The target was centromere protein X from Euechinoidea, a group of sea urchins. Its site was a largely helical surface with adjoining loops, where hydrophobic side chains lay among charged ones.

Target sequence: MASTSTSSHEDITFKQGTIQRLLQKNFKEEKTKINKDALVLIVELSRIFVNEGACRSAQQAKSEQAMVVEPRHLEKVLPQLLLDF

The starting design was a 94-residue minibinder with four helices: DLSKEDLIAALKAAKLAILDAEDPEDQIIAILIELALSFFIGDNINDELSEDDIISVAKFFKNHPIDDEYPDTDDRMKRFKKIKKKLIKFLKKS

Backbone model:
Amino acid sequence: MASTSTSSHEDITFKQGTIQRLLQKNFKEEKTKINKDALVLIVELSRIFVNEGACRSAQQAKSEQAMVVEPRHLEKVLPQLLLDF
Amino acid sequence: DLSKEDLIAALKAAKLAILDAEDPEDQIIAILIELALSFFIGDNINDELSEDDIISVAKFFKNHPIDDEYPDTDDRMKRFKKIKKKLIKFLKKS
């Protein structure tokens, strides 16, 4: 778990190697090279995706009067989340 | 009736439907579906995700504040669209 010392919200981040391997699984061509600049952008997209998912899950949890975000809250918002991105 | 199993099946079917996608937008959607499956199922779908990474994402969701307003949604979506446009450009060049 990484954190910043500033007033910014702590955001989750992903290792580029993990993202690279996930991308290679989605591309059918083994020869597809993933540009390093593209990896940086995909990591940023992934961070935005997870942050928005967390926010929507929290809103869902609040509407159910739950005390903590649970996987079922993500399950309820996930279809719309994917449609919005 | 949106069961967990139905959601997983729908996500897998959507990924298969765009597996051969040549359109960069569909490729980005496939990546997001893969990320969702990895986080949602919480297991080693492709052997490349560590359990520690998956657990960290689950804890990030669980510890997210419930009592706050989320005024940055518009900003996050604007940044997403800007970055998505740049990514499509790189995918066409590679």
């Amino acid at each position: 778990m990484a954190s910043t010392s500033t007033s910014s919200h702590e955001d989750i981040t992903f290792k580029q190697g993990t993202i690279q391997r996930l991308l290679q699984k989605n591309f059918k061509e083994e020869k597809t090279k993933i540009n390093k600049d593209a990896l940086v952008l995909i990591v940023e997209l992934s961070r935005i995706f997870v942050n928005e998912g967390a926010c929507r899950s929290a809103q869902q949890a609040k509407s159910e009067q739950a005390m903590v975000v649970e996987p079922r809250h993500l399950e309820k918002v996930l279809p719309q989340l994917l449609l919005d991105f | 009736d949106l069961s967990k199993e139905d959601l997983i099946a729908a996500l897998k079917a959507a990924k298969l439907a765009i597996l051969d996608a040549e359109d960069p937008e569909d490729q980005i959607i496939a990546i997001l579906i893969e990320l969702a499956l990895s986080f949602f199922i919480g297991d080693n779908i492709n052997d490349e995700l560590s359990e520690d990474d998956i657990i960290s994402v689950a804890k990030f969701f669980k510890n997210h504040p419930i009592d706050d307003e989320y005024p940055d949604t518009d900003d996050r979506m604007k940044r997403f669209k800007k970055i998505k446009k740049k990514l499509i450009k790189f995918l066409k060049k590679s």

Every structure and every change in binding described here was computed, not measured. Each step edited the template, meaning the best design up to that point. Because edits came in groups, explanations for individual positions are inferences.

## Step 1: positions 48, 87 and 94

With glutamate 48 to aspartate, leucine 87 to alanine and serine 94 to glutamine in place, the binder was predicted to outbind the template. The shorter acid at loop position 48 moved its salt bridge from the target's Arg21 to Lys25. In helix 4, alanine kept only the leucine's contact with target Leu41. At the binder's tip, previously without steady contact, glutamine hydrogen-bonded to the backbone of target Asn35, plausibly anchoring that end. This variant became the template.

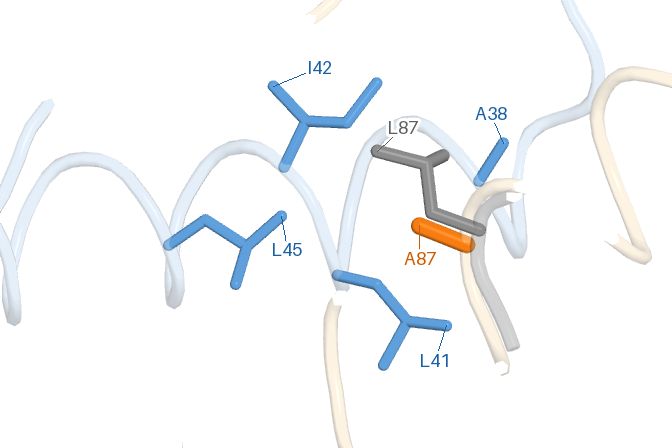
Leucine 87 to alanine near target Ala38, Leu41 and Ile42, with the old side chain gray, the new one orange and target residues blue. Throughout, dashed lines are the polar contacts of just the one model drawn; the text follows the consensus of the predictions, so the two can differ.

## Step 2: positions 15, 20, 76 and 94

Carrying lysine 15 to serine, aspartate 20 to glutamine, arginine 76 to glycine and glutamine 94 to tyrosine, the modelled complex appeared far less stable than the template. No reliable pose emerged. The binder's Lys15 and Asp20 had contributed little direct contact, but its Arg76 had paired with target Glu52. Glycine could not make that salt bridge and tends to destabilize helices. The edits were dropped.

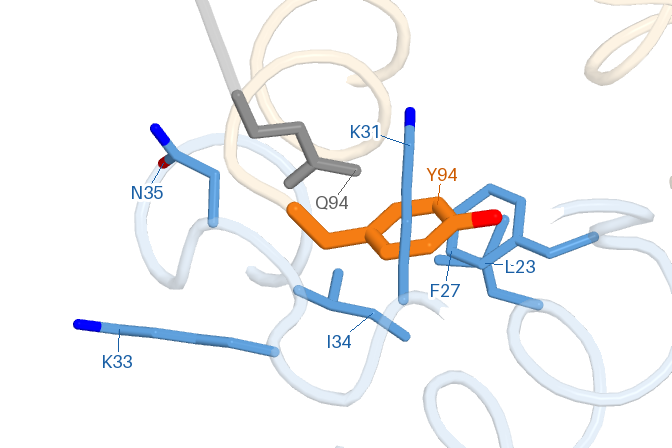
Glutamine 94 to tyrosine, laid onto the earlier design's pose, near target Lys33, Ile34 and Asn35.

## Step 3: positions 31, 56 and 64

Once isoleucine 31 to valine, serine 56 to alanine and histidine 64 to glutamate were made, the binder was expected to grip about as tightly as the template. Valine in helix 2 preserved the packing against target Leu22 and Leu23. Alanine met target Phe14, and glutamate added a hydrogen bond to target His9, but helix 3 lost some packing elsewhere. The template stayed.

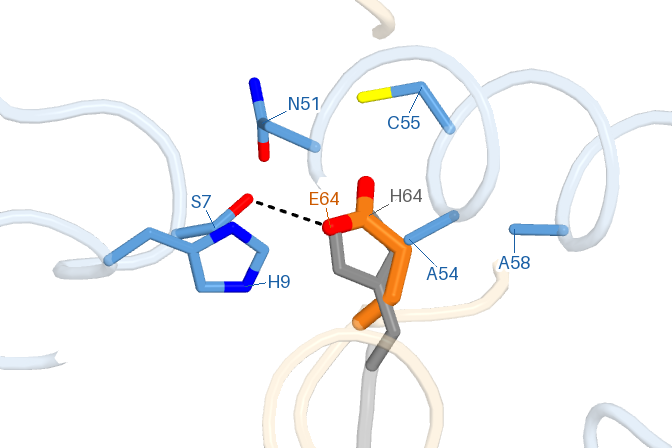
Histidine 64 to glutamate near target His9, Ala54 and Cys55.

## Step 4: positions 39, 61, 86 and 94

The variant with phenylalanine 39 to leucine, phenylalanine 61 to threonine, lysine 86 to serine and glutamine 94 to asparagine was a far weaker predicted binder than the template. Its placement on the target was uncertain. In helix 3, the binder's Phe61 had covered a nonpolar patch including target Val50, Ala54, Val69 and Leu74, which a small, polar threonine probably could not fill. Nothing was kept.

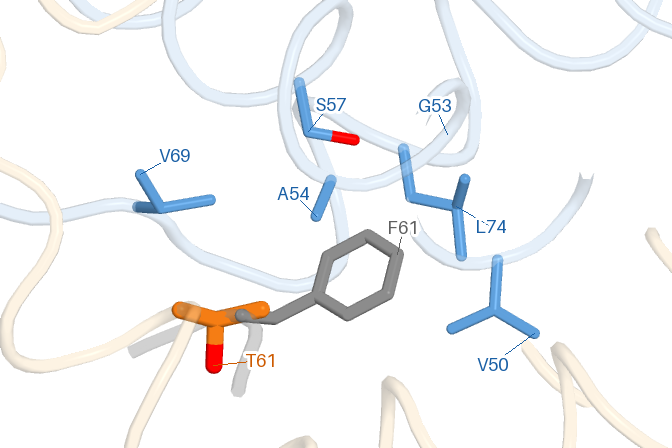
Phenylalanine 61 to threonine near target Val50, Ala54, Val69 and Leu74.

## Step 5: positions 20 and 80

With aspartate 20 to asparagine and phenylalanine 80 to leucine, the binder was predicted to underperform the template. Again, no dependable pose was found. The binder's Asp20 had lacked a steady partner, whereas Phe80 in helix 4 had rested against target Leu45, Ile48 and Phe85. Losing the broad ring was the likelier cause, since leucine covers less surface. Both edits were discarded.

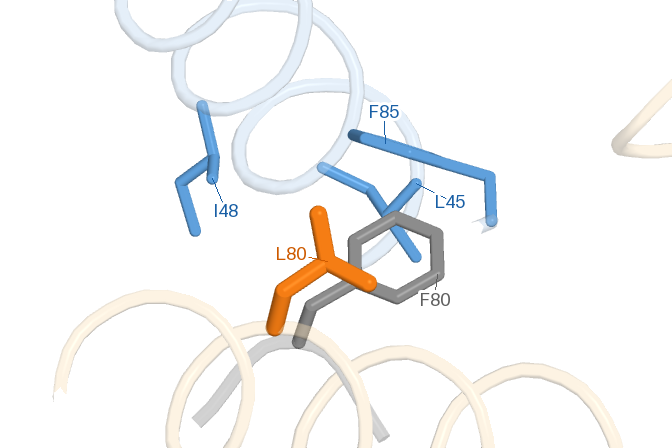
Phenylalanine 80 to leucine near target Leu45, Ile48 and Phe85.

## Step 6: positions 36 and 90

Carrying alanine 36 to leucine and phenylalanine 90 to isoleucine, the complex was computed to be more stable than the template. In helix 2, alanine had touched target Leu78, while leucine reached Phe49 and Leu74, probably burying more hydrophobic surface. In helix 4, isoleucine gave up target Leu41 but stayed against Asn35, Asp37 and Ala38. The pair was carried forward.

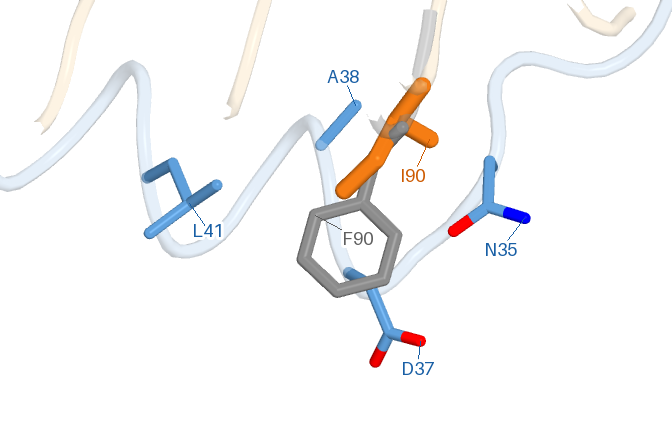
Phenylalanine 90 to isoleucine near target Asn35, Asp37, Ala38 and Leu41.

## Step 7: positions 60, 65 and 77

After phenylalanine 60 to isoleucine, proline 65 to glycine and methionine 77 to lysine, the binder was expected to grip more tightly than the template. Isoleucine in helix 3 traded target Ala54 for Phe14 while retaining Ile12, Val50 and Asn51, perhaps a closer hydrophobic fit. Glycine, like proline, only grazed target Ala58. Lysine kept the methionine's contacts with target Asp84 and Phe85 and put a positive charge near that acid. This became the template.

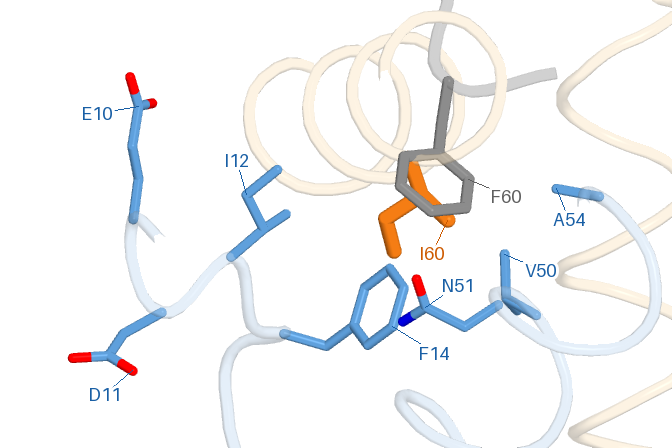
Phenylalanine 60 to isoleucine near target Ile12, Phe14, Val50 and Asn51.

## Step 8: positions 28, 61, 67 and 76

The variant with isoleucine 28 to asparagine, phenylalanine 61 to aspartate, aspartate 67 to tryptophan and arginine 76 to histidine was predicted to bind far more weakly than the template. It could not be placed with confidence. The binder's Ile28 had lain against target Ile42 and Leu45, and its Phe61 against Ala54 and Val69. Polar replacements would be costly to bury there, and the mostly neutral histidine was a poor salt-bridge partner for target Glu52. The template stood.

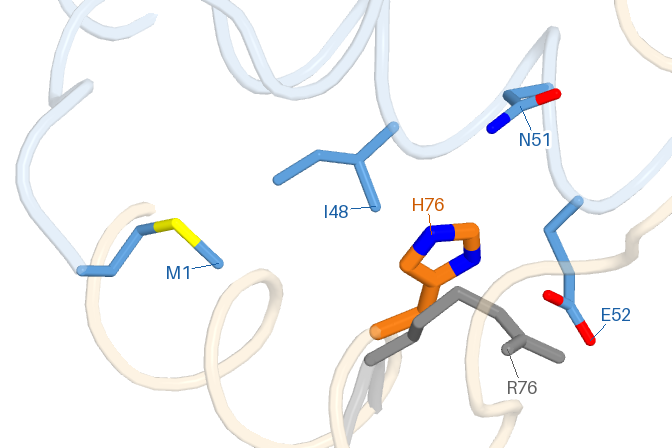
Arginine 76 to histidine near target Ile48, Asn51 and Glu52.

## Step 9: positions 27, 37, 69 and 86

With glutamine 27 to isoleucine, leucine 37 to valine, glutamate 69 to lysine and lysine 86 to glutamate, the binder was predicted to outbind the template. Isoleucine in helix 2 offered target Phe27 a nonpolar partner and also reached Asn26. Positions 37 and 69 made little or no contact, and position 86 stayed against target Leu41. Elsewhere, the binder's Ser3 gained a hydrogen bond to target Glu75. All four edits entered the template.

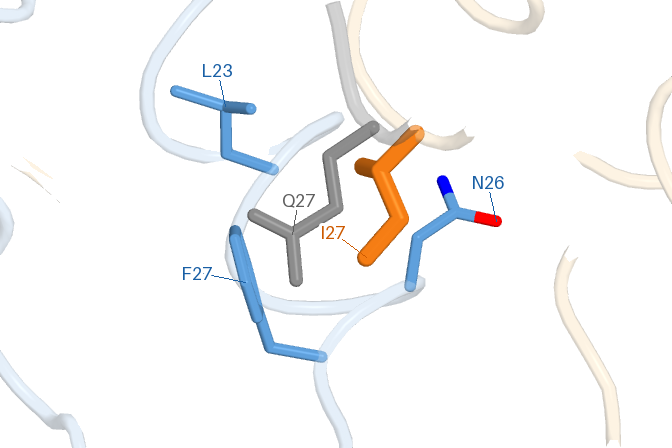
Glutamine 27 to isoleucine near target Leu23, Asn26 and Phe27.

## Step 10: positions 4, 36, 46 and 70

Carrying lysine 4 to leucine, leucine 36 to phenylalanine, asparagine 46 to aspartate and tyrosine 70 to tryptophan, the modelled complex appeared much less stable than the template. Phenylalanine kept the leucine's partners and added target Leu78 and Leu81, so wider contact was no guarantee of improvement. The ring may have crowded that space. However, tryptophan also lost the tyrosine's contact with target Gln59, and the binder's Ser3 lost its hold on the target. The edits were dropped.

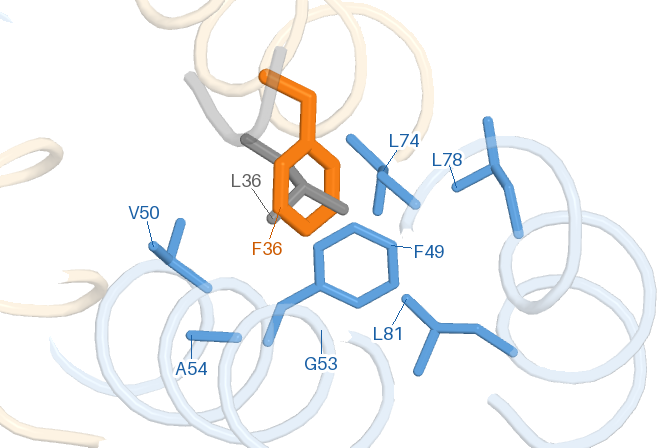
Leucine 36 to phenylalanine near target Phe49, Leu74, Leu78 and Leu81.

## Step 11: positions 31, 49 and 84

Once isoleucine 31 to valine, leucine 49 to phenylalanine and lysine 84 to glutamate were made, the predicted grip was looser than the template's. Positions 31 and 49 kept their partners, and the same valine had appeared in step 3 without a net cost. Suspicion therefore fell on position 84 in helix 4, where glutamate lost the lysine's hydrogen bond to target Phe85, the chain's last residue. The template was retained.

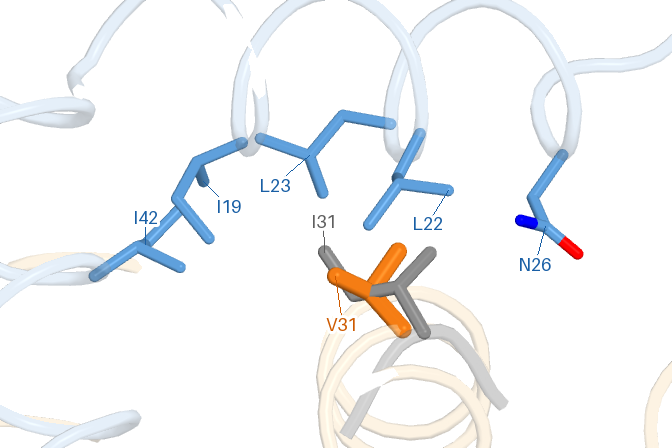
Isoleucine 31 to valine near target Leu22 and Leu23.

## Step 12: positions 10, 48 and 94

The variant with alanine 10 to phenylalanine, aspartate 48 to glutamine and glutamine 94 to leucine was a much weaker predicted binder than the template. The new ring in helix 1 reached target Leu78 and Leu82. But neutral glutamine lost the salt bridge to target Lys25, and leucine lost the hydrogen bonds to the backbone of target Lys33 and Asn35. Those polar losses plausibly outweighed the added packing, and nothing was kept.

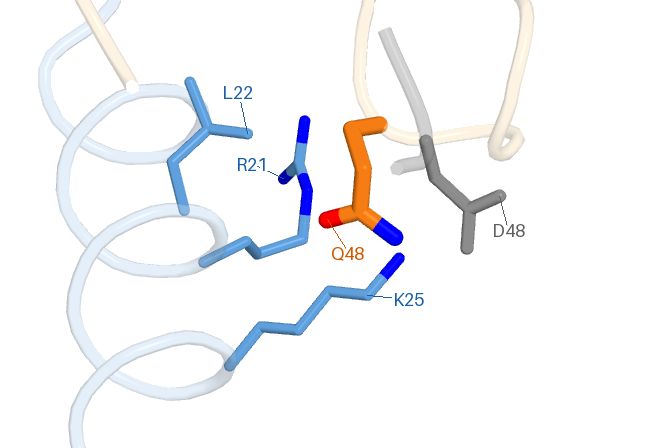
Aspartate 48 to glutamine near target Arg21, Leu22 and Lys25.

## Step 13: positions 7, 50 and 76

With leucine 7 to lysine, serine 50 to threonine and arginine 76 to histidine, the binder was expected to underperform the template. In helix 1, leucine had packed against target Pro71, Leu74 and Glu75, while the charged lysine only brushed that patch. Threonine added little, and histidine replaced the salt bridge to target Glu52 with a hydrogen bond. Either loss could have mattered. The template stayed.

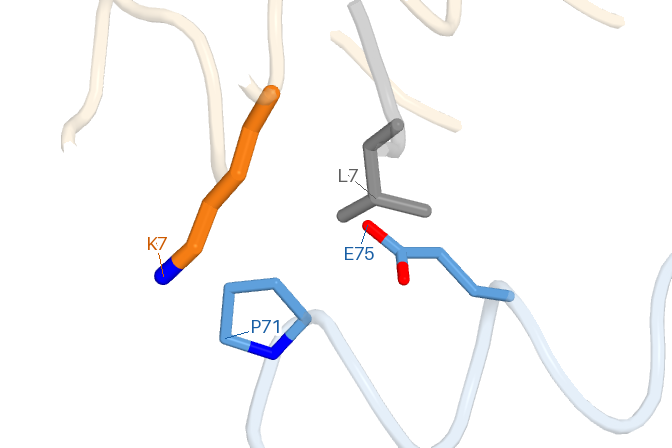
Leucine 7 to lysine near target Pro71 and Glu75, with the old binder laid onto the new pose.

## Step 14: positions 27 and 59

Carrying isoleucine 27 to lysine and lysine 59 to phenylalanine, the complex was computed to be less stable than the template. Lysine 27 kept the old contacts and added a hydrogen bond to the backbone of target Asn26, though it probably suited neighboring Phe27 less well than isoleucine had. In helix 3, phenylalanine hardly reached target Ile12, against which the flexible lysine had packed. Both edits were discarded.

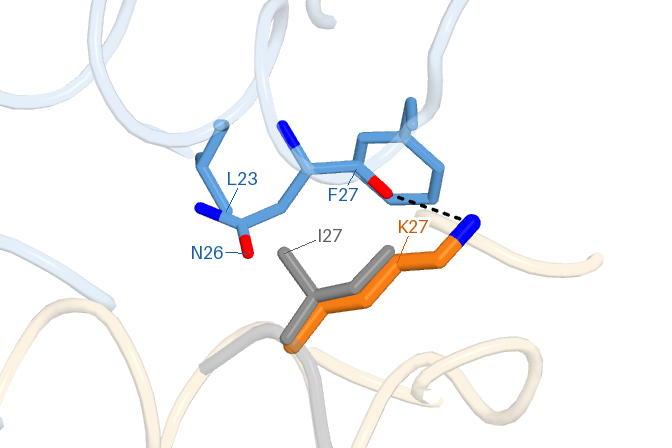
Isoleucine 27 to lysine near target Leu23, Asn26 and Phe27.

## Step 15: positions 63, 79 and 94

After asparagine 63 to aspartate, arginine 79 to lysine and glutamine 94 to arginine, the binder was predicted to grip more loosely than the template. Position 63 remained marginal, and lysine in helix 4 preserved the salt bridge to target Glu44. The clearest loss was at the binder's tip, where arginine found no steady partner in place of the glutamine's hydrogen bonds. The template was unchanged.

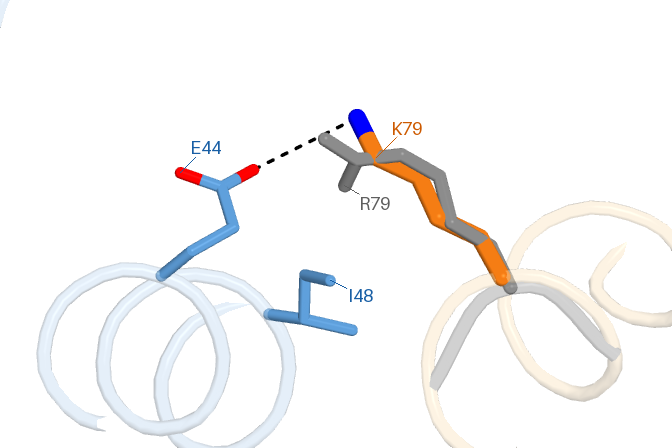
Arginine 79 to lysine near target Glu44 and Ile48.

## Step 16: positions 53 and 90

The variant with aspartate 53 to asparagine and isoleucine 90 to glutamate was a weaker predicted binder than the template. Asparagine in helix 3 kept the hydrogen bond to target Thr18 and added one to the backbone of Lys15. Glutamate hydrogen-bonded to target Asn35 but brought a negative charge close to Asp37, a repulsion that may have outweighed these gains. Neither edit was kept.

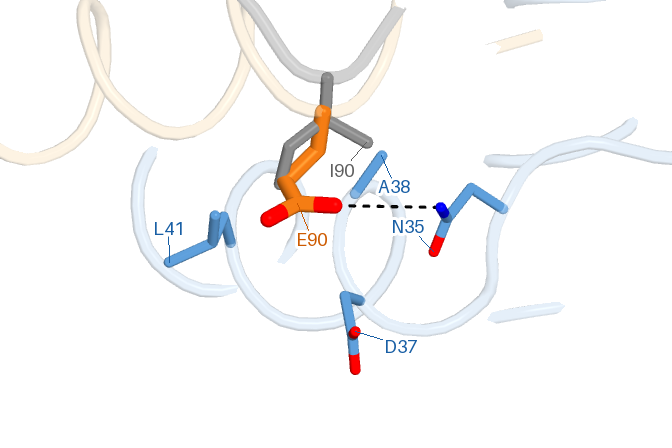
Isoleucine 90 to glutamate near target Asn35, Asp37 and Ala38.

## Step 17: positions 60, 80 and 86

With isoleucine 60 to phenylalanine, phenylalanine 80 to arginine and glutamate 86 to aspartate, the binder was predicted to fall far short of the template. The restored ring at position 60 lost target Phe14 and Val50, and the shorter aspartate scarcely reached target Leu41. Arginine gave up target Leu45 and Phe49 and placed its charge near target Arg56, probably a poor exchange at this hydrophobic spot. The edits were dropped.

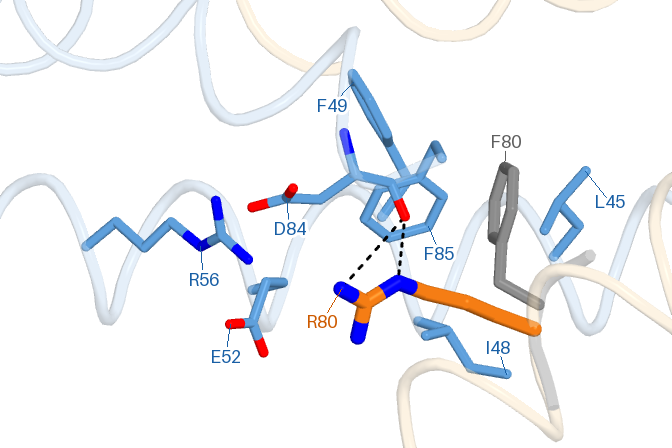
Phenylalanine 80 to arginine near target Leu45, Ile48, Phe49, Arg56 and Phe85.

## The resulting design

The best design came from step 9 and combined the edits of steps 1, 6, 7 and 9. It had a confidently modelled interface and was predicted to bind far better than the start.

Final sequence: DLSKEDLIAALKAAKLAILDAEDPEDIIIAILIELLVSFFIGDNINDDLSEDDIISVAKIFKNHGIDDKYPDTDDRKKRFKKIKKEAIKILKKQ

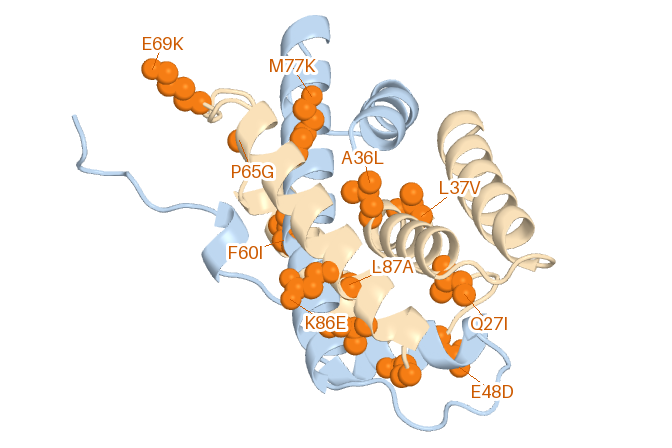
The whole final complex, with the target pale blue, the binder pale orange and side chains that differ from the start as orange spheres.

Although no edit was tested alone, the predictions favored a broad hydrophobic interface with side chains of suitable size. The binder's Leu36 faced target Phe49 and Leu74, its Ile60 met Phe14 and Val50, and its Phe80 covered Leu45, Ile48, Phe49 and Phe85. Phenylalanine at binder position 61 and aliphatic residues at 7, 27, 28 and 90 extended that surface.

Around it, the predictions favored specific polar partners: binder Asp48 for target Lys25, Arg76 for Glu52, a positive residue at 79 for Glu44, Lys84 for the backbone of Phe85, and Gln94 for the backbone of Lys33 and Asn35. They argued against polar or charged side chains at the main hydrophobic positions, like charges near target Asp37 or Arg56, and aromatic rings at binder positions 36 and 60, where leucine and isoleucine appeared to fit better.